Interviewer: How does a nanobody grip a surface where oily side chains lie among acidic ones? That is the problem posed by this largely helical site on an HdeA/HdeB family protein from Pontixanthobacter.

The target is: MLNTFKYLPLVVAAAFAVPAAAQSDEEIYEGGVNCGALHSYISGALQDADEQAAGQAFESATRFFMLALVRNEETAENDMQKIVDSLIERIEGMESDTEIEEFIAAGIKRCEAFRESVAEEYDAIEFEDEAQEEPQAEE

The starting nanobody is: EVQLVESGGGLVQTGDSLRLSCAASGSISSLSPMAWFRQAPGKQRELVARVIGSGFTYYADFAKVRFTISRDTAKQTVYLQMSSLRPEDTAVYYCAVYSGRRTYWGQGTQVTVSS

Here is the predicted structure of the unmutated complex.
């Protein structure tokens, strides 16, 4: 076994609150660190299997982190790391790939609802990654 | 306004190491996400590595064995340690920082690896 994959960032949906309709700075902060952690884990998990998807997940993690960072620069990284560590532990305790997939899918669904509730701020984060041929940021 | 200044590029031989630096100035968070990109002649600009916070990193496949991104948050500086350089690493290397609503870019530093 050559990979250090299991030490990559991790995630959570069910272990923490991700508000579906964040309205306060505290709710946006919590959504940011939790969804940042989720997408950082997904990026690491996909790194060797699907580089483009891993890159897209890390872009999402970056945007979610920025929502949290602007609200509390002192705690955002440490809180995201704690969530990542908790997710790794939880996923390692799961018995089947199906259970893991359902857990991740539930987390993604909650983060999508959160992203929609903060879409104006989230989408305003301007950022370029490696060239894409189809989708573009709007004017 | 944010300004980025890259340094550390140059002409080196195959197998050498180089460390690139990029210092950000202006009003940004010391933990603002930062990245390195490169653009070789005739090719599109491509991501080399990205860091959010001080410990969350992403590497392109060509970089993940030979290159390391790191940062000194107190100095608002990101580094790219490049090892075992190859001629195909020849490119202009650009630093980027993601601050608020914008990505800010440096003017780039040339790395040339001869055989």
């Amino acid at each position: 076994m050559l990979n250090t994959f299991k030490y990559l960032p991790l995630v959570v949906a069910a272990a923490f609150a991700v508000p579906a309709a964040a309205q306060s700075d505290e709710e946006i902060y919590e959504g940011g660190v939790n969804c940042g952690a989720l997408h950082s884990y997904i990026s690491g998990a996909l790194q060797d299997a699907d580089e483009q998807a891993a890159g897209q997940a890390f872009e999402s993690a970056t945007r979610f982190f920025m929502l949290a960072l602007v609200r509390n620069e002192e705690t955002a990284e440490n809180d995201m790391q704690k969530i990542v560590d908790s997710l790794i532990e939880r996923i390692e305790g799961m018995e089947s790939d199906t259970e893991i997939e359902e857990f991740i899918a539930a987390g993604i669904k909650r983060c999508e609802a959160f992203r929609e509730s903060v879409a104006e701020e989230y989408d305003a984060i301007e950022f370029e990654d490696e060239a894409q041929e189809e989708p573009q940021a709007e004017e | 306004e944010v300004q980025l200044v890259e340094s550390g590029g140059g002409l080196v031989q195959t197998g050498d190491s180089l460390r690139l630096s990029c210092a950000a100035s202006g009003s940004i968070s010391s933990l603002s996400p930062m990245a390195w990109f490169r653009q070789a002649p005739g090719k599109q600009r491509e991501l080399v590595a990205r860091v959010i916070g001080s410990g969350f990193t992403y590497y392109a496949d060509f970089a993940k064995v030979r290159f390391t991104i790191s940062r000194d948050t107190a100095k608002q500086t990101v580094y790219l340690q490049m090892s075992s350089l190859r001629p195909e690493d020849t490119a202009v290397y650009y630093c980027a920082v993601y601050s608020g609503r914008r990505t800010y870019w440096g003017q780039g530093t040339q790395v040339t690896v001869s055989s």

Designer: It has to cover the hydrophobic groups while accommodating the carboxylates. At the start, CDR2 lies across the target's Phe58, Phe65 and Met80, CDR1 reaches Leu69, and CDR3 meets Phe127. Numbering is sequential along each chain. All structures and effects on binding here are computed, with none measured.

Interviewer: What does the opening edit, T103L, do?

Designer: The variant is expected to be a much weaker binder. Thr103 in CDR3 only grazes the target's Glu126, Phe127 and Glu128, and with leucine no reliable complex emerges. Such light contacts do not explain the loss.

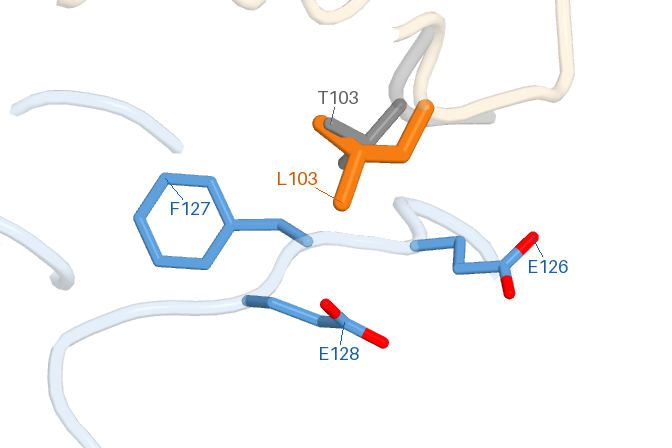
T103L overlaid on the parent's pose near Glu126, Phe127 and Glu128, with the old side chain gray, the new one orange and target residues blue. The close-ups each come from a single predicted structure, whose polar contacts are dashed; the text goes by what most predictions agree on, which may be fewer bonds.

Interviewer: And S54K, in CDR2?

Designer: It is computed to be unfavorable. Ser54 hydrogen-bonds to the target's Glu77 through both backbone and side chain, while the lysine variant has no dependable pose. Lysine complements the charge but may be too long for that close arrangement.

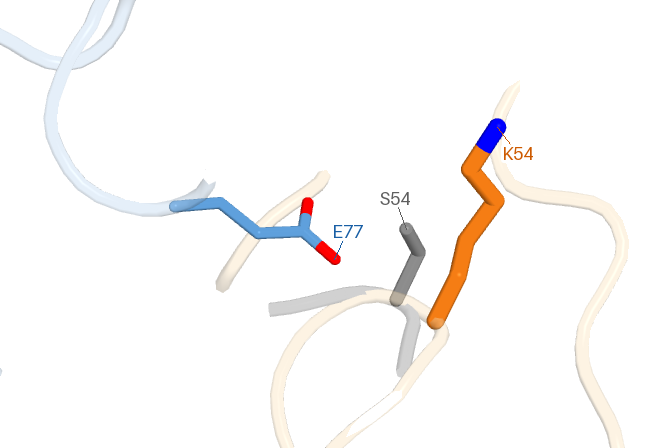
S54K beside the target's Glu77.

Interviewer: What about R50Y?

Designer: That edit is computed to be strongly unfavorable. Arg50 in CDR2 rests against the target's Phe58 and Phe127, and with tyrosine the placement becomes uncertain. A ring probably cannot replace a flexible, positive side chain in such acidic surroundings.

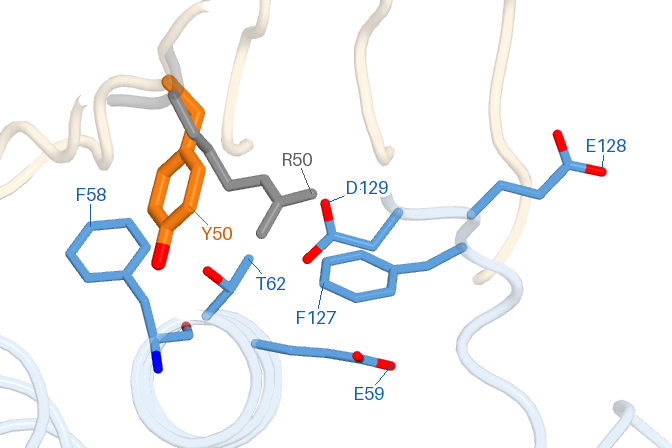
R50Y overlaid on the parent's pose near the target's Phe58, Phe127 and Glu128.

Interviewer: How does F56Y fare?

Designer: A far weaker binder is expected. The nanobody's Phe56 nestles against Met80, Gln81 and Val84 on a target helix, and the tyrosine version finds no convincing fit. Burying a hydroxyl in this mostly nonpolar patch may be costly.

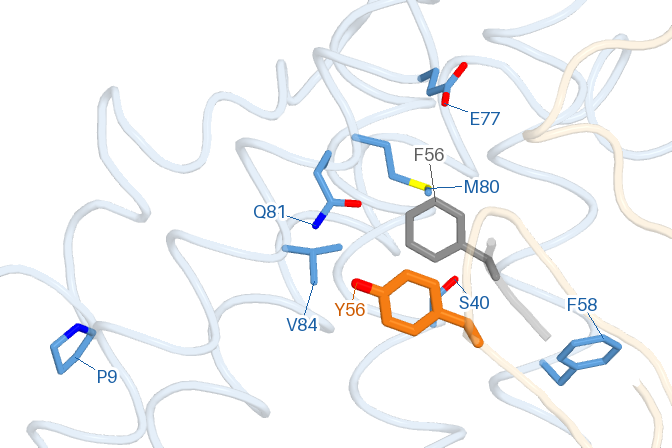
F56Y among the target's Met80, Gln81 and Val84.

Interviewer: What happens with R101I?

Designer: This is computed to be highly unfavorable. Arg101 in CDR3 merely brushes the target's Ala124 and Glu126, yet isoleucine leaves the complex unresolved. The positive charge may attract this acidic stretch without needing close contact.

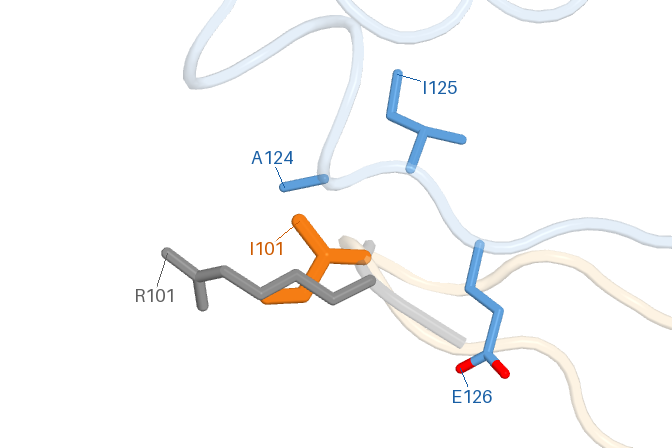
R101I overlaid on the parent's pose near the target's Ala124, Ile125 and Glu126.

Interviewer: And G53M?

Designer: It is expected to give a stronger binder. Gly53 in CDR2 hardly reaches the target's Phe65 and Glu77, whereas methionine presses against both and against Met80. It seems to fill vacant, largely hydrophobic space. This variant becomes the parent sequence.

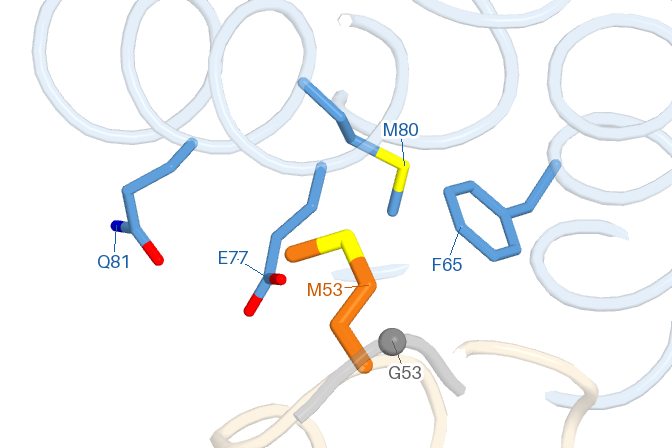
G53M beside the target's Phe65, Glu77 and Met80.

Interviewer: What does Y98F do to that parent?

Designer: It is computed to be very unfavorable. Tyr98 in CDR3 leans on the target's Phe127, and phenylalanine yields no trustworthy pose. The hydroxyl may suit the nearby acids, though the parent's contacts show no bond that would explain the result.

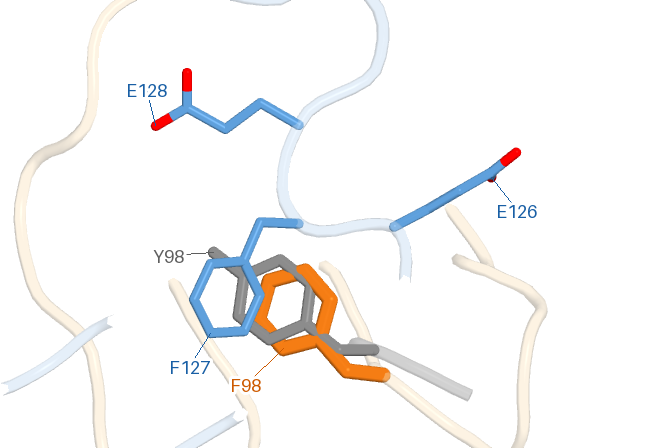
Y98F near the target's Glu126, Phe127 and Glu128.

Interviewer: How about I52S?

Designer: That variant is expected to be a much weaker binder. Ile52 in CDR2 sits among the target's Phe58, Ala61, Thr62 and Phe65, and with serine the docking is unclear. A small polar group would probably leave this hydrophobic hollow unfilled.

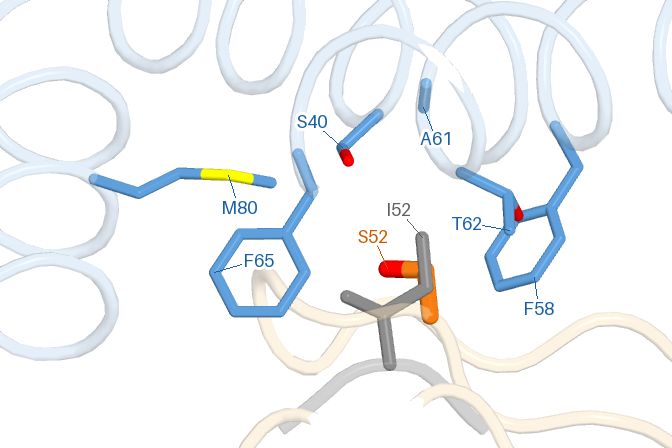
I52S overlaid on the parent's pose among the target's Phe58, Ala61, Thr62 and Phe65.

Interviewer: What comes of the pair Y58S/T103H?

Designer: Together they are computed to be strongly unfavorable. The nanobody's Tyr58 covers the target's Gln47, Ala54, Gly55 and Phe58, and Thr103 now hydrogen-bonds to the backbone of Glu128. The variant has no settled pose. Losing either the ring or that bond could matter, and this round cannot separate them.

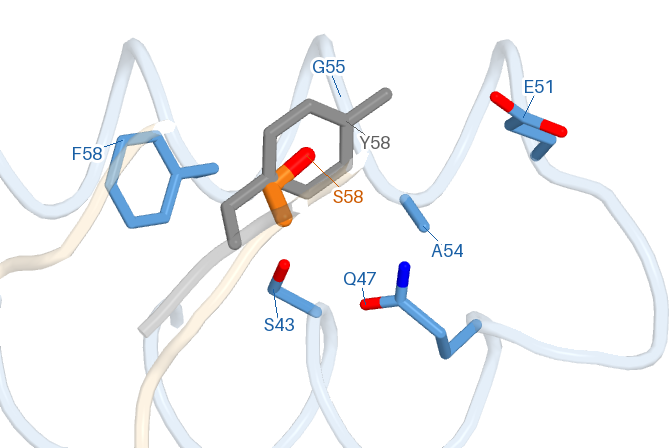
The Y58S edit near the target's Gln47, Ala54, Gly55 and Phe58.

Interviewer: And Y98R?

Designer: Again, a far weaker binder is expected. Tyrosine's contact with the target's Phe127 gives way to an uncertain complex, despite the added positive charge. Since phenylalanine also fares badly, the position may need ring and hydroxyl together.

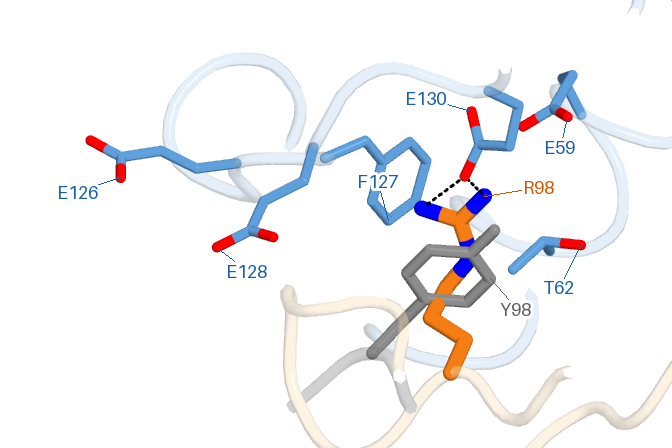
Y98R near the target's Glu126, Phe127 and Glu128.

Interviewer: What is the effect of R50W?

Designer: It is computed to be markedly unfavorable. In this parent, Arg50 lies against the target's Phe58, and tryptophan produces no credible arrangement. As with tyrosine, aromatic surface apparently cannot substitute for arginine's charge and flexibility.

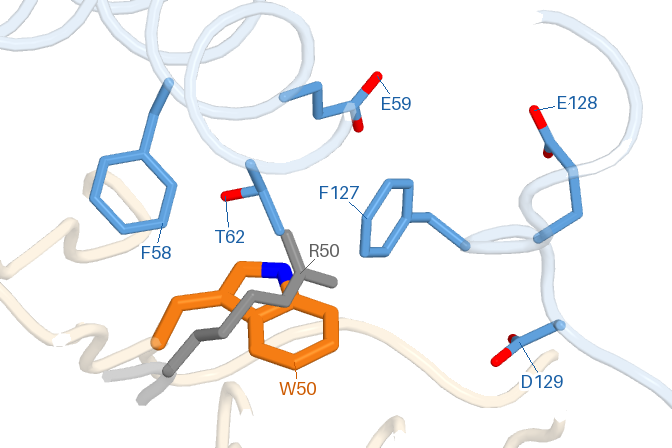
R50W near the target's Phe58, Glu59, Phe127 and Glu128.

Interviewer: What about Y58H?

Designer: This edit is computed to be favorable and enters the parent sequence. Histidine keeps tyrosine's packing on the target's Ala54, Gly55 and Phe58, gives up Gln47, and hydrogen-bonds to Glu51. A compact polar ring seems to suit this acidic edge. Elsewhere, the nanobody's Arg50 gains a bond to the Gly55 backbone, while its Ser29 and Trp105 lose packing on Glu73 and Glu128, respectively.

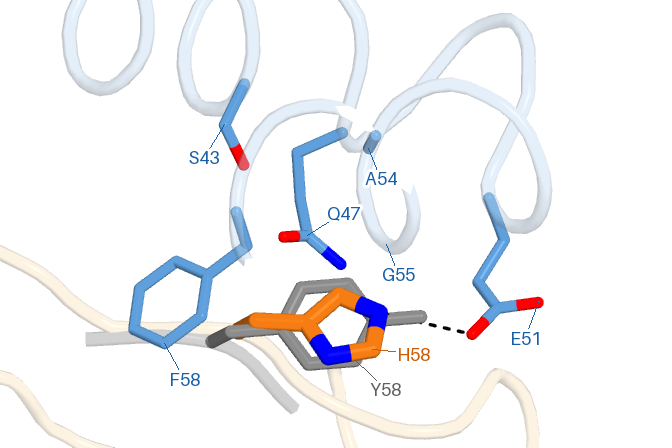
Y58H beside the target's Glu51, Ala54, Gly55 and Phe58.

Interviewer: How does S29I turn out?

Designer: It is expected to make a much weaker binder. Ser29 in CDR1 hydrogen-bonds to the target's Glu73, whereas isoleucine just packs against Glu73 and Leu69. The nanobody's Leu31 loses Leu69 and Thr103 loses its bond to Glu128, although Arg50 gains Phe127. The new packing apparently cannot repay those losses.

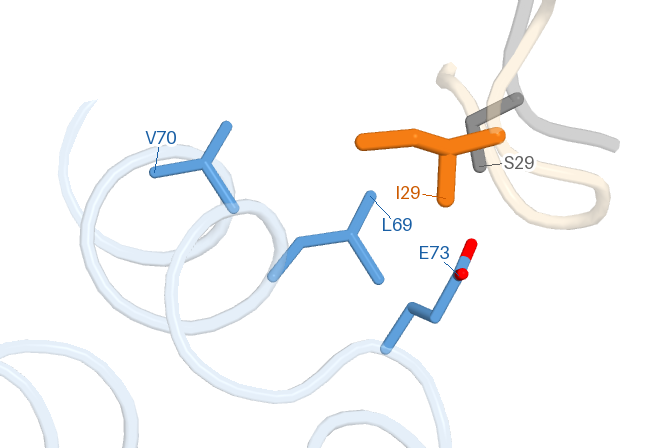
S29I near the target's Leu69, Val70 and Glu73.

Interviewer: And T57A?

Designer: The change is computed to be unfavorable. Threonine and alanine alike only skim the target's Gln47 and Phe58, but the neighboring Phe56 in CDR2 loses contact with the target's Met80. Thr57 may help hold the loop in shape.

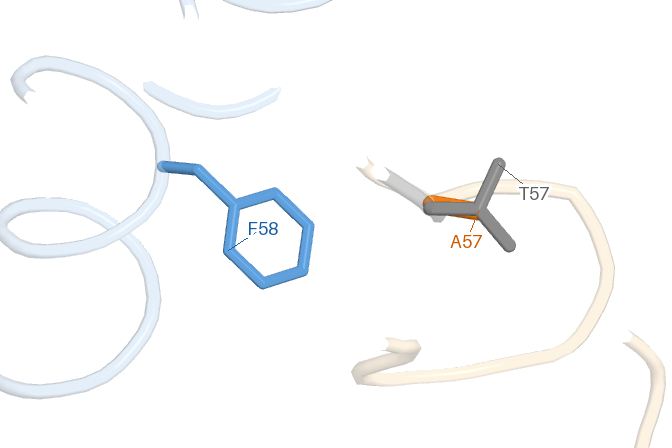
T57A near the target's Phe58.

Interviewer: What does R50I/Y59R do?

Designer: A far weaker binder is expected. By now the nanobody's Arg50 packs on the target's Phe58, bonds to the Gly55 backbone and forms salt bridges with Glu59 and Glu128. Its Tyr59 makes a backbone hydrogen bond to Gln47. The variant cannot be placed reliably. Losing arginine fits the earlier results at position 50, but either edit could be responsible.

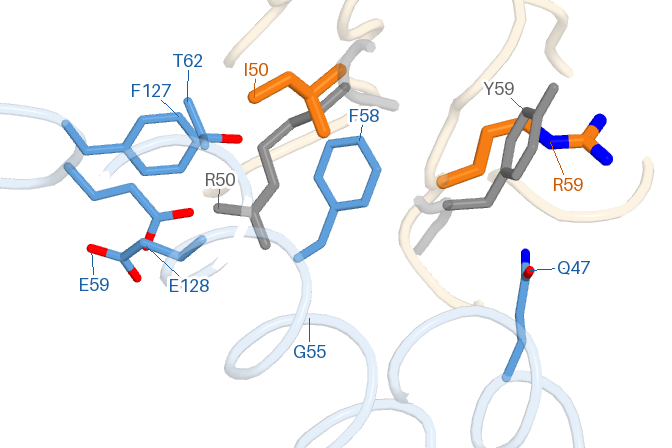
R50I/Y59R near the target's Gln47, Gly55, Phe58, Glu59 and Glu128.

Interviewer: And R101L?

Designer: It is computed to be very unfavorable. Arginine only skirts the target's Glu126, while leucine packs on Ile125. The nanobody's Arg50, Met53 and Ser54 gain contacts, but Arg50 loses its links to Gly55 and Glu59, and Thr103 its bond to Glu128. As with isoleucine, removing the charge may unsettle the fit along this acidic surface.

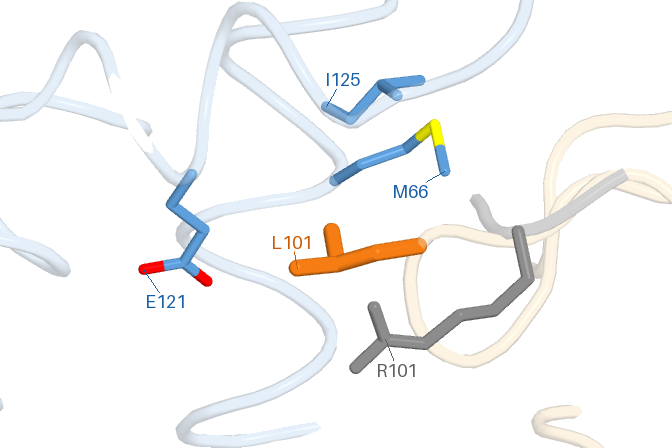
R101L near the target's Met66, Glu121 and Ile125.

Interviewer: What happens with M53F/T103L?

Designer: This variant is expected to be a stronger binder and becomes the parent sequence. Met53 here contacts the target's Glu77, Met80 and Gln81, and phenylalanine trades Gln81 for Phe65. Leu103 replaces threonine's bond to the Glu128 backbone with packing on Glu126 and Glu128, plus a bond from its own backbone to Glu126. The nanobody's Tyr98 gains a hydrogen bond to Glu128, while Arg50 loses its salt bridge to Glu59. Neither edit can take sole credit. T103L alone is computed to be strongly unfavorable in the starting design, so its effect may depend on context.

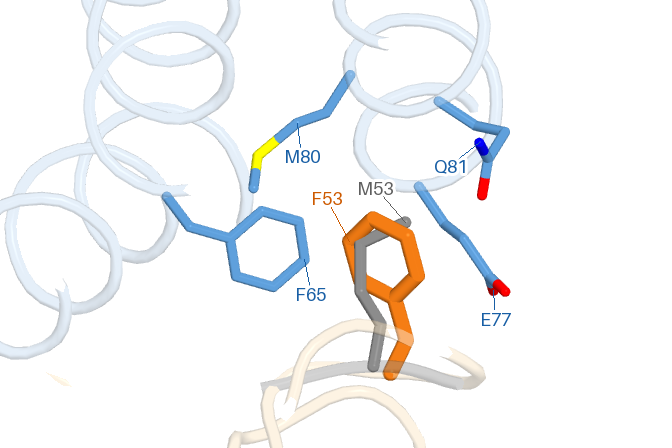
The M53F edit beside the target's Phe65, Glu77, Met80 and Gln81.

Interviewer: Which design is best overall?

Designer: The one carrying G53F/Y58H/T103L relative to the start. It is expected to be a much stronger binder than the starting nanobody, and its interface is predicted with confidence.

Its sequence is: EVQLVESGGGLVQTGDSLRLSCAASGSISSLSPMAWFRQAPGKQRELVARVIFSGFTHYADFAKVRFTISRDTAKQTVYLQMSSLRPEDTAVYYCAVYSGRRLYWGQGTQVTVSS

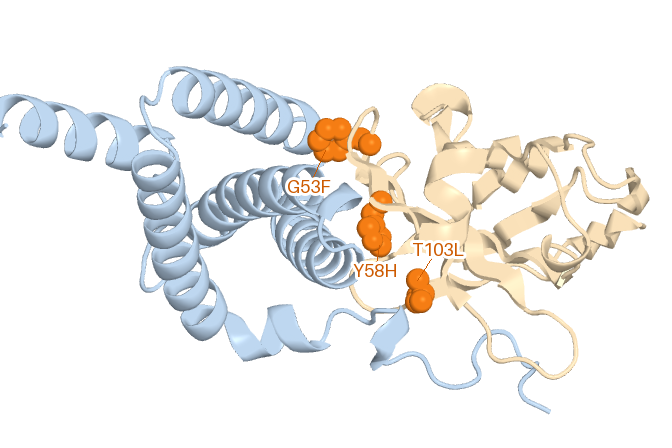
The final complex, with the target pale blue, the nanobody pale orange and side chains that differ from the start as orange spheres.

Interviewer: So what does this target want from a binder?

Designer: The predictions favor a hydrophobic center built from CDR2: Ile52 against the target's Phe58 and Phe65, a large nonpolar side chain at 53 against Phe65 and Met80, and Phe56 against Met80 and Val84. Around it, they favor partners for the acids. The nanobody's Arg50 pairs with Glu128, His58 bonds to Glu51, and Tyr98 bonds to Glu128 while packing on Phe127. They also favor keeping its Ser29, Ser54, Thr57 and Arg101, and support Leu103 only alongside the other edits.

They argue against putting hydroxyl groups into the hydrophobic center, replacing Arg50 with a ring, or trading Ser29 and Arg101 for oily side chains. Added positive charge is no general remedy either, since lysine at 54 and arginine at 98 are both computed to be unfavorable despite the acids nearby.